The binder covers a mostly helical surface of an MmcQ/YjbR family DNA-binding protein from Phenylobacterium, where a patch of leucines is bordered by acidic residues and arginines. The binder is a nanobody, numbered sequentially along its chain rather than by an antibody scheme.

Target sequence: MTSDEFRALVLSFPDVEEGFNMASVVFKANGKVVARLLSQTEAMLAGMTYDERELLLESRPEVFRITPHYKDYRGVIARLAPLDSDTCRLLLERRWREAAPKSLVKAFDAAKERDRGSPA

Starting nanobody: QVQLQESGGGLVQAGGSLRLSCAASGRTEYMDAFGWFRQAPGKEREFVAAVNWNGRSSYNADSVKGRFTISRDNAKNTVSLQMNSLKPEDTAVYYCAALRLDFEPPLLEFYWGQGTQVTVSS

Predicted complex (target, then binder):
């Protein structure tokens, strides 16, 4: 996916705010980092335990990596070009659900059920 | 649904060996990675080793390099951790874990076993 697509996807979640610090674009929900756009080609995805990161790194080394700068941060770096947008959405939604107030997550789930349509 | 069950833990003297096994049930053919993690009393869980979907790539934590070997047998749906030259510092509950990352339909899931105790006495 492109950096513009990544930005649009992150901002599609309720109450996500874009800012800039530590020399990168940062996206926060409820004051907590959801992601960073590190460059036109790489993003940092927050909300992974170190254990989960190790599994991601071994599963798809062409997509996921880590640097010494981020090794002590609970997150993983993803190369945007090979990153599938559906996988990116799943990772972002997982972190957003953790960061956002529970009432907002409940409202999001209720709206998501209406968008799937009513059962027959 | 994927379920993971560890076995092979126990009490062993320093310098000894153990082999842990992780039996995976359910749809394990779609797992992108398996790993072993451990948690000592009063400490955070830490990474031990991971192996990719076909068993041909693996990675070990520095603290166990040269002593532990992770392996995967896709035919038996098992992941093993061979632990040699055990030290008292290796005493922990050992957890098997798996990652499923799929694109059609999109799926991201992490699975954890219940853990098996390994105790290394001096």
């Amino acid at each position: 996916m492109t950096s513009d697509e990544f930005r649009a996807l992150v901002l599609s979640f309720p109450d996500v705010e874009e800012g800039f610090n530590m020399a990168s674009v940062v996206f926060k929900a409820n004051g907590k980092v959801v992601a960073r756009l590190l460059s036109q080609t790489e993003a940092m995805l927050a909300g992974m335990t170190y254990d989960e990161r190790e599994l991601l790194l071994e599963s798809r080394p062409e997509v996921f990596r880590i640097t010494p700068h981020y090794k002590d941060y609970r997150g993983v770096i993803a190369r945007l070009a090979p990153l599938d947008s559906d996988t990116c959405r799943l990772l972002l939604e997982r972190r957003w659900r953790e960061a956002a107030p529970k009432s907002l997550v409940k409202a999001f789930d209720a709206a998501k059920e209406r968008d799937r349509g009513s059962p027959a | 649904q994927v379920q993971l069950q560890e076995s092979g833990g126990g009490l062993v003297q320093a310098g000894g060996s153990l082999r842990l096994s992780c039996a995976a049930s359910g749809r394990t053919e779609y797992m992108d990675a398996f790993g072993w993690f451990r948690q000592a009393p009063g400490k955070e869980r830490e990474f031990v080793a991971a192996v990719n979907w076909n068993g041909r790539s693996s990675y070990n934590a520095d603290s166990v390099k040269g002593r532990f070997t992770i392996s995967r047998d896709n035919a038996k749906n098992t992941v093993s951790l061979q632990m040699n030259s055990l030290k008292p510092e290796d005493t922990a509950v050992y957890y098997c874990a798996a990652l499923r990352l799929d694109f059609e339909p999109p799926l991201l899931e992490f699975y954890w076993g219940q853990g098996t105790q390994v105790t290394v006495s001096s």

In the starting complex, the nanobody's CDR3 loop lies across target Leu55, Leu56, Leu90 and Leu91. CDR1 meets target Glu58, Ser59 and Arg60, CDR2 gathers around Glu58, and framework residues reach Asp51, Glu54 and Leu55. All structures and effects on binding come from a computer model, not from measurement. Each trial mutates the parent sequence, meaning the best design so far, and is compared with it.

Binder Leu107, in CDR3, only grazes target Leu90. What does L107K do?

Prediction: The variant ranks far better and becomes the parent sequence. Lys107 still only grazes Leu90, but contacts shift elsewhere. Binder Ser58 gains a backbone hydrogen bond to target Glu58, while binder Leu99 and Leu101 settle against target Glu52 and Leu56, respectively. Binder Asp32 loses its salt bridge to target Arg60, and Glu58 loses its contact with binder Ala33 and its bond to the Asn52 backbone. Lysine may suit an exposed position and favor a different seating of the loop.

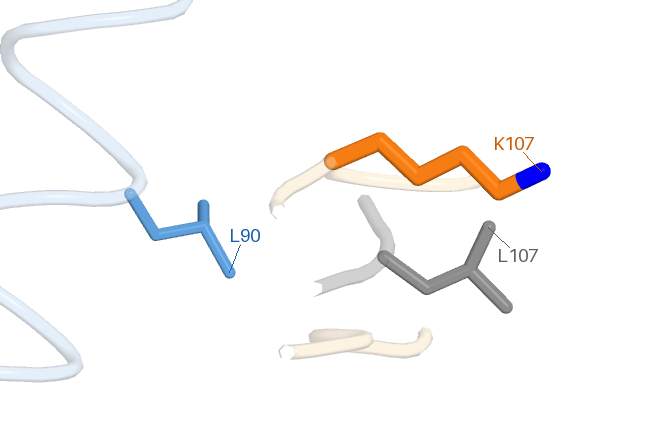
L107K beside target Leu90, with the old binder laid onto the new pose, the old side chain gray, the new one orange and the target blue. Dashes in these pictures mark polar contacts in a single prediction; the description keeps to bonds found in a majority of the models.

Binder Asp32, in CDR1, now just brushes target Ser59. How does D32N fare?

Prediction: By the model, it is far less likely to bind. Asn32 brushes Ser59 too, but binder Leu99 loses target Glu52, and binder Leu101 loses target Leu56 and Leu90, despite gains elsewhere. The charge may matter indirectly, as the local contact does not explain the drop.

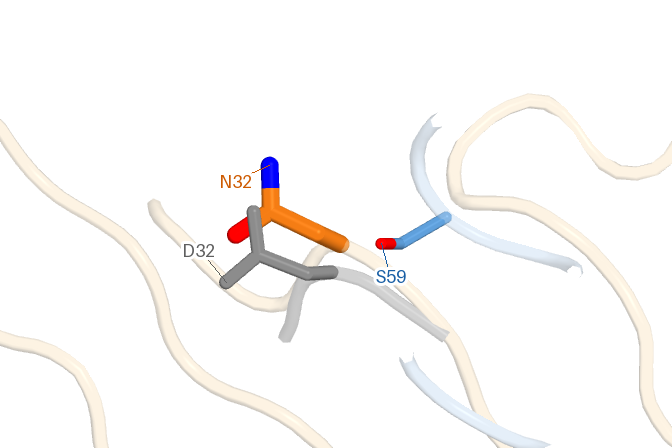
D32N next to target Ser59.

In CDR2, binder Ser57 hydrogen-bonds to target Glu58. What happens when S57G removes its side chain?

Prediction: The mutation is predicted to be harmless, though it is not carried forward. Gly57 loses the hydrogen bond and hardly meets Glu58. That bond appears dispensable, perhaps because other CDR2 residues still hold the glutamate.

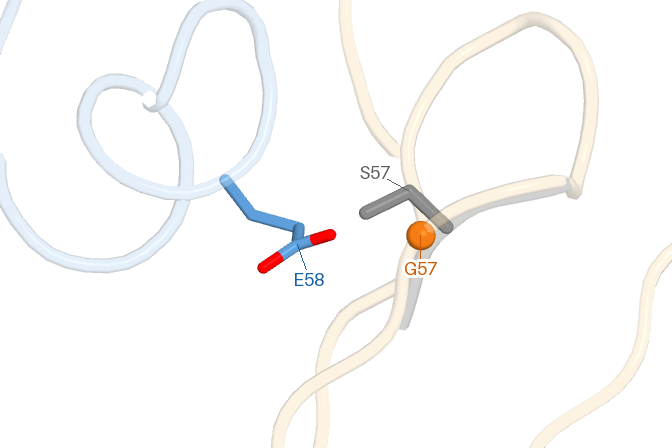
S57G next to target Glu58.

Binder Val51, also in CDR2, has only marginal contact with target Glu58. What is the effect of V51E?

Prediction: It ranks far worse. Glu51 remains on the fringe of Glu58. Binder Phe37 gains target Glu54, but binder Leu99 and Leu101 lose target Glu52 and Leu56, respectively. A negative charge may be unwelcome near this acidic surface, or the valine may support the nanobody's own fold.

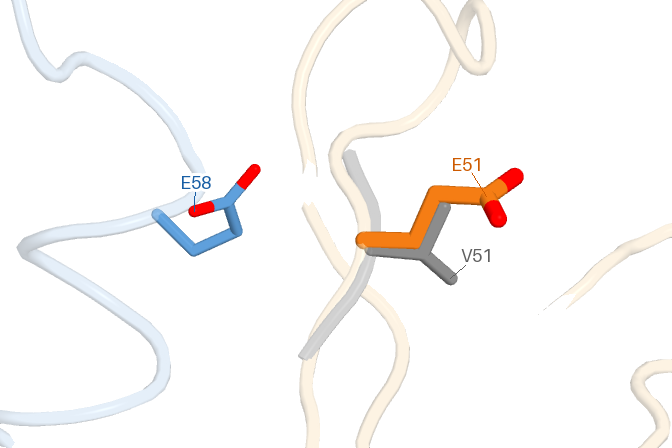
V51E with target Glu58.

At the base of CDR3, binder Ala97 lightly touches target Leu55. What follows from A97W?

Prediction: The mutation is predicted to be very harmful, and the model cannot place the nanobody reliably. There are no new contacts to interpret, but a plausible cause is that tryptophan is too large for the space beside Leu55.

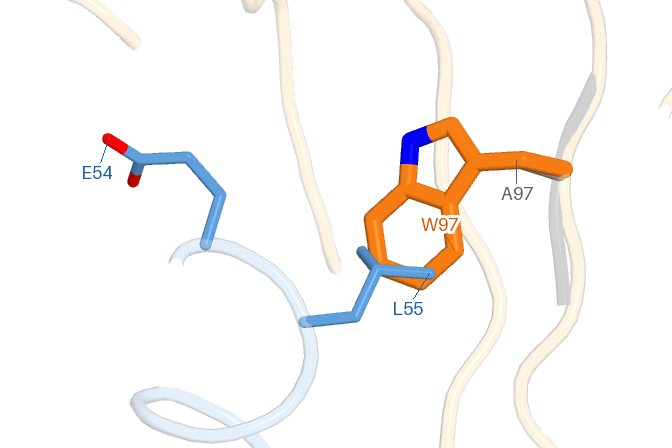
A97W laid onto the earlier design's pose, with target Glu54 and Leu55.

Binder Ser58, in CDR2, uses its backbone to hydrogen-bond to target Glu58. How does S58H compare?

Prediction: It ranks about the same, so the parent sequence stays. His58 keeps the bond, although binder Leu99 loses its contact with target Glu52. A bond made by the main chain probably asks little of the side chain.

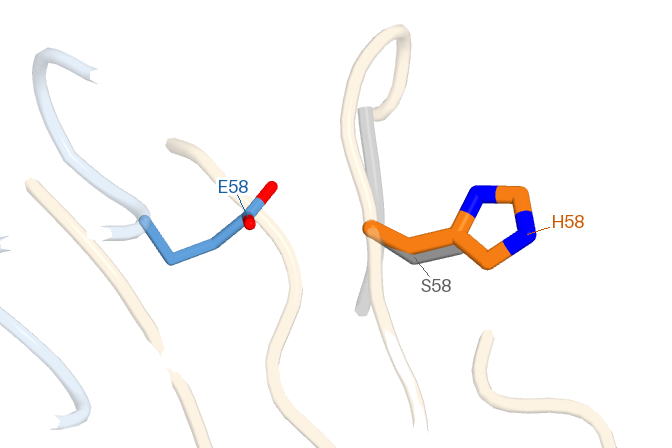
Binder mutation S58H beside target Glu58.

Binder Ser57 bonds to target Glu58, and binder Ala97 grazes target Leu55. What does S57N+A97V do?

Prediction: The pair ranks far worse and yields no dependable pose. Since Ser57 can be trimmed without cost and position 97 does not accept tryptophan, crowding by the branched valine is a reasonable suspicion. Neither mutation is tested alone, however, so the asparagine could also be responsible.

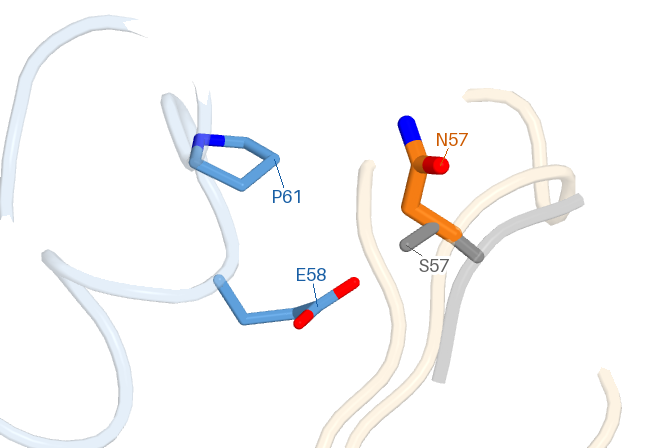
S57N with target Glu58 and Pro61.

Binder Ala33, in CDR1, rests against target Leu55 and Ser59. How does the model judge A33N?

Prediction: It finds the variant far less likely to bind and settles on no clear arrangement of the complex. Alanine's methyl group probably fits closely against the helix, where a larger, polar amide would need both room and hydrogen-bond partners.

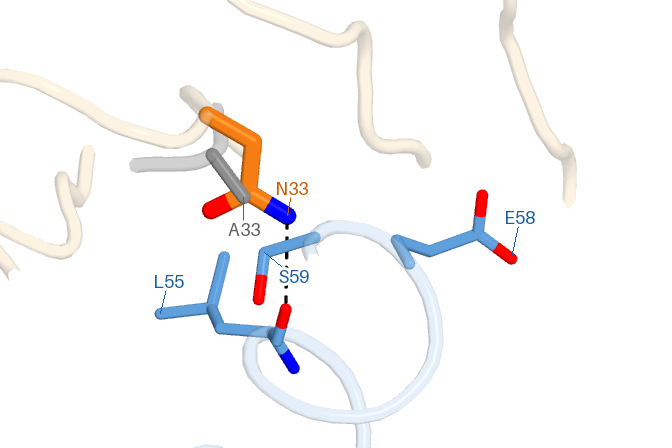
A33N with target Leu55, Glu58 and Ser59.

In the parent sequence, CDR3 residue Leu108 lies against target Glu52 and Arg94. What comes of L108D?

Prediction: The variant ranks far worse, and its position on the target is uncertain. Although aspartate could in principle pair with Arg94, it would also bring a negative charge near Glu52. Leucine may suit the site because these long, charged side chains have nonpolar stems that it can cover.

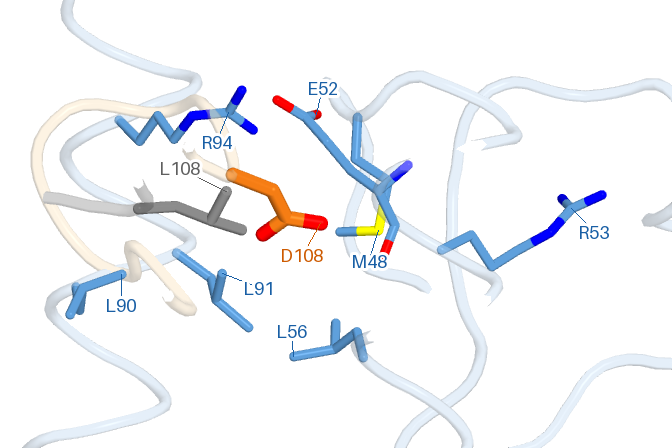
L108D laid onto the earlier design's pose, among target residues including Glu52, Leu56, Leu90, Leu91 and Arg94.

Binder Phe34, in CDR1, skims target Leu55, while binder Leu99, in CDR3, nestles among target Glu52, Leu55 and Leu56. What about F34W+L99I?

Prediction: The combination ranks worse. Trp34 still only skims Leu55, and Ile99 keeps the leucines but loses Glu52. Binder Ala33 trades target Leu55 for Glu58, binder Asn52 gains hydrogen bonding to Glu58, and binder Leu101 loses target Leu56 and Leu90. Reduced cover of the leucine patch may outweigh the polar gains, though the two mutations' effects cannot be separated.

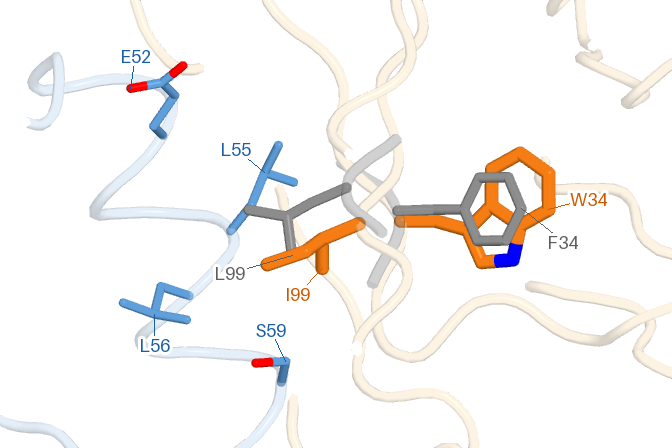
F34W+L99I with target Glu52, Leu55, Leu56 and Ser59.

The ring of binder Phe110, in CDR3, presses on target Asp51, Glu52 and Leu55. What does F110K do here?

Prediction: It is predicted to be very harmful, leaving no trustworthy pose. Lysine might seem a match for the acidic neighbors, but its flexible, charged chain probably cannot replace a flat, nonpolar ring against Leu55.

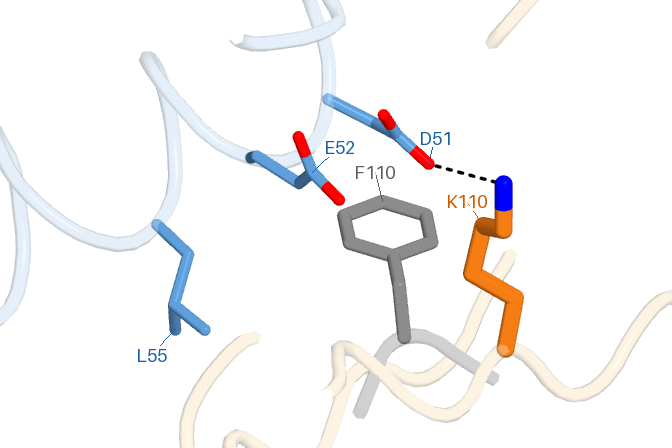
F110K with target Asp51, Glu52 and Leu55.

Binder Leu101, in CDR3, spans target Leu56 and Leu90. What happens when L101A shortens it?

Prediction: Binding becomes far less likely, by the model. Ala101 loses Leu56 and scarcely reaches Leu90. Other CDR3 contacts shift, with binder Pro106 also leaving Leu90 and binder Leu108 exchanging target Glu52 for Leu91. Leucine's length seems necessary to fill this part of the hydrophobic patch.

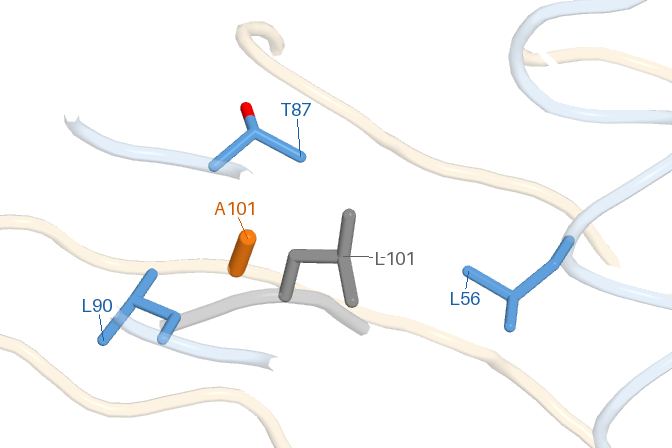
L101A with target Leu56, Thr87 and Leu90.

Binder Phe110 covers target Asp51, Glu52 and Leu55. How does a different aromatic ring, F110W, fare?

Prediction: It ranks far worse, and the model finds no convincing placement. With lysine and tryptophan both disfavored, the site appears to select for phenylalanine's size and shape as well as its nonpolar character.

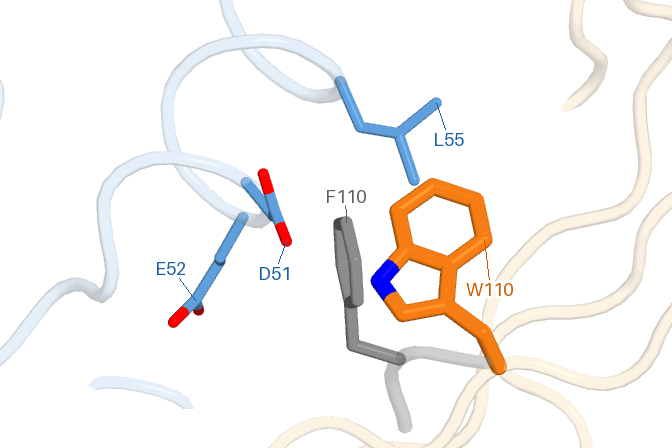
F110W with target Asp51, Glu52 and Leu55.

Binder Pro106, in CDR3, sits against target Leu90. What is the effect of P106Y?

Prediction: The mutation is predicted to be helpful and joins L107K in the parent sequence. Tyr106 keeps the Leu90 contact, extends onto target Asp86 and Arg89, and hydrogen-bonds to Asp86. Tyrosine probably suits this edge of the patch because its ring covers nonpolar surface while its hydroxyl can meet a carboxylate.

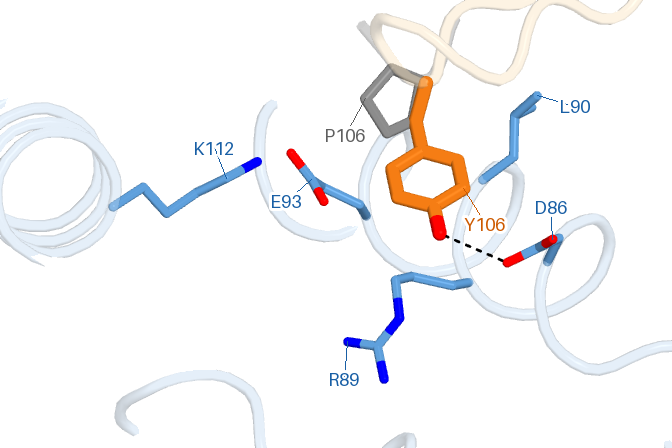
P106Y among target residues including Asp86, Arg89, Leu90 and Glu93.

Binder Tyr59, in CDR2, brushes target Glu54 and Glu58, while binder Pro105, in CDR3, has no consistent contact with the target. What does Y59T+P105R do?

Prediction: The variant is more likely to bind, by the model, and both mutations are carried forward. Thr59 hydrogen-bonds to Glu58 through its backbone and its side chain, whereas Arg105 finds no regular partner. The short hydroxyl side chain offers a plausible explanation, but arginine could also help through loop shape or overall charge, so neither earns the credit alone.

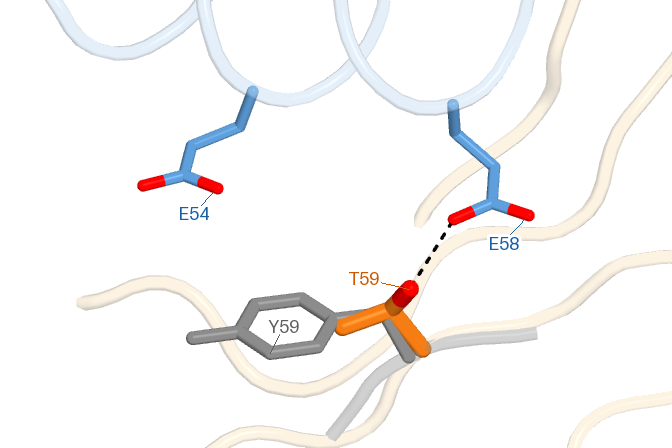
Y59T with target Glu54 and Glu58.

Binder Ser58 still makes its backbone hydrogen bond to target Glu58. How does the nonpolar mutation S58L compare?

Prediction: The ranking is essentially unchanged, and the parent sequence keeps serine. Leu58 preserves the bond just as histidine does, which supports the idea that this position works through its main chain.

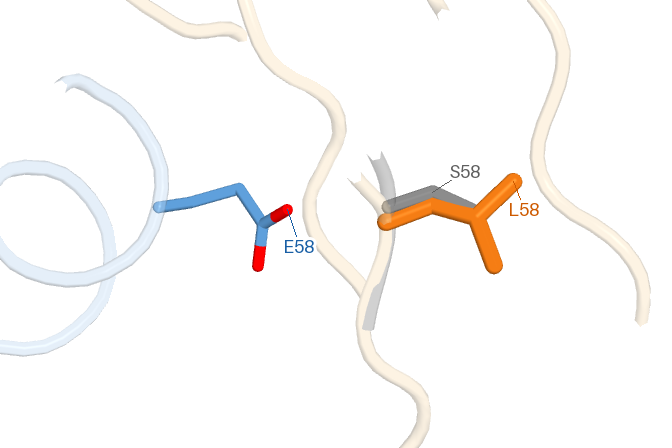
Binder mutation S58L beside target Glu58.

Binder Ala97 makes only a glancing contact with target Leu55. What happens with a positive charge there, A97R?

Prediction: The variant ranks far worse. Arg97 forms a salt bridge with target Asp51, yet binder Leu99 and Leu108 lose target Glu52, and binder Leu101 loses target Leu56, while Leu108 gains target Leu91. The long side chain probably disturbs the seating of CDR3. Limited room would fit all the variants tried at position 97.

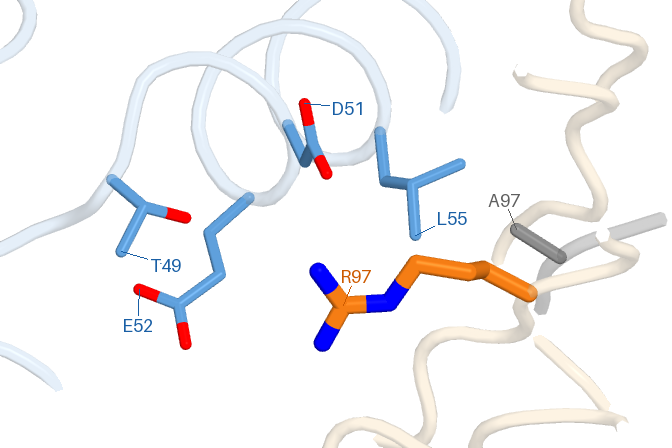
A97R with target Thr49, Asp51, Glu52 and Leu55.

Binder Gly35, in CDR1, lies just within reach of target Leu55, and the backbone of binder Ser58 bonds to target Glu58. What follows from G35W+S58N?

Prediction: The pair is predicted to be very harmful, and no reliable complex emerges. Because position 58 tolerates histidine and leucine, the likelier cause is tryptophan crowding the space that glycine leaves near Leu55, though this trial does not isolate it.

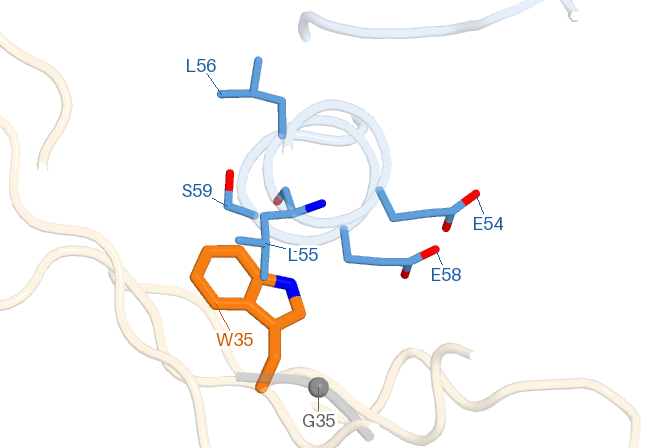
G35W with target Glu54, Leu55, Leu56, Glu58 and Ser59.

The best design overall carries Y59T+P105R+P106Y+L107K. It ranks far better than the starting nanobody, and the model is confident of its interface.

Final sequence: QVQLQESGGGLVQAGGSLRLSCAASGRTEYMDAFGWFRQAPGKEREFVAAVNWNGRSSTNADSVKGRFTISRDNAKNTVSLQMNSLKPEDTAVYYCAALRLDFERYKLEFYWGQGTQVTVSS

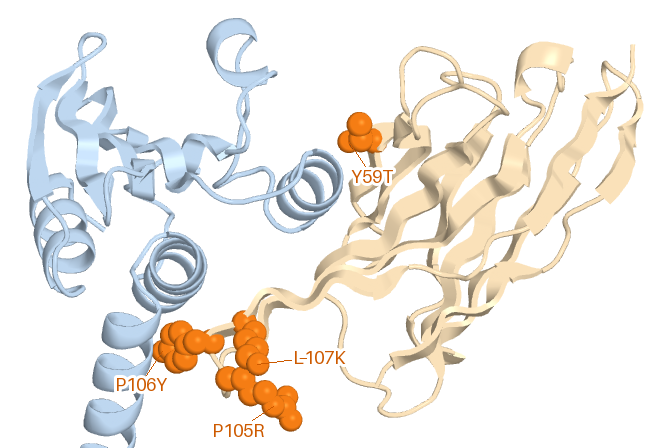
The whole final complex, with the target pale blue, the binder pale orange and the side chains that differ from the start as orange spheres.

What does this target want from a binder?

The predictions favor closely fitted nonpolar side chains over its leucine patch and the neighboring charged residues. Binder Leu99 covers target Glu52, Leu55 and Leu56, binder Leu101 bridges target Leu56 and Leu90, and binder Leu108 lies along target Glu52 and Arg94. Binder Phe110 fits against target Asp51, Glu52 and Leu55. Around target Asp86 and Leu90, binder Phe103 adds cover, and tyrosine is favored over proline at binder position 106.

Polar groups serve the rim. Target Glu58 takes hydrogen bonds from CDR2, including Thr59, which is favored together with Arg105, while binder positions 57 and 58 allow some variation. Target Asp51 meets framework Phe37, Arg45 and Trp112, none of which is tested by mutation. The model also prefers lysine to leucine at binder position 107, and favors keeping Asp32 and Val51, although all three have little direct contact.

The predictions favor keeping binder Ala33, Ala97 and probably Gly35 small where they face target Leu55. They argue against shortening Leu101, making Leu108 acidic, or replacing Phe110 with a charged or larger side chain. On this surface, a new salt bridge or hydrogen bond is not expected to make up for lost packing on the leucines.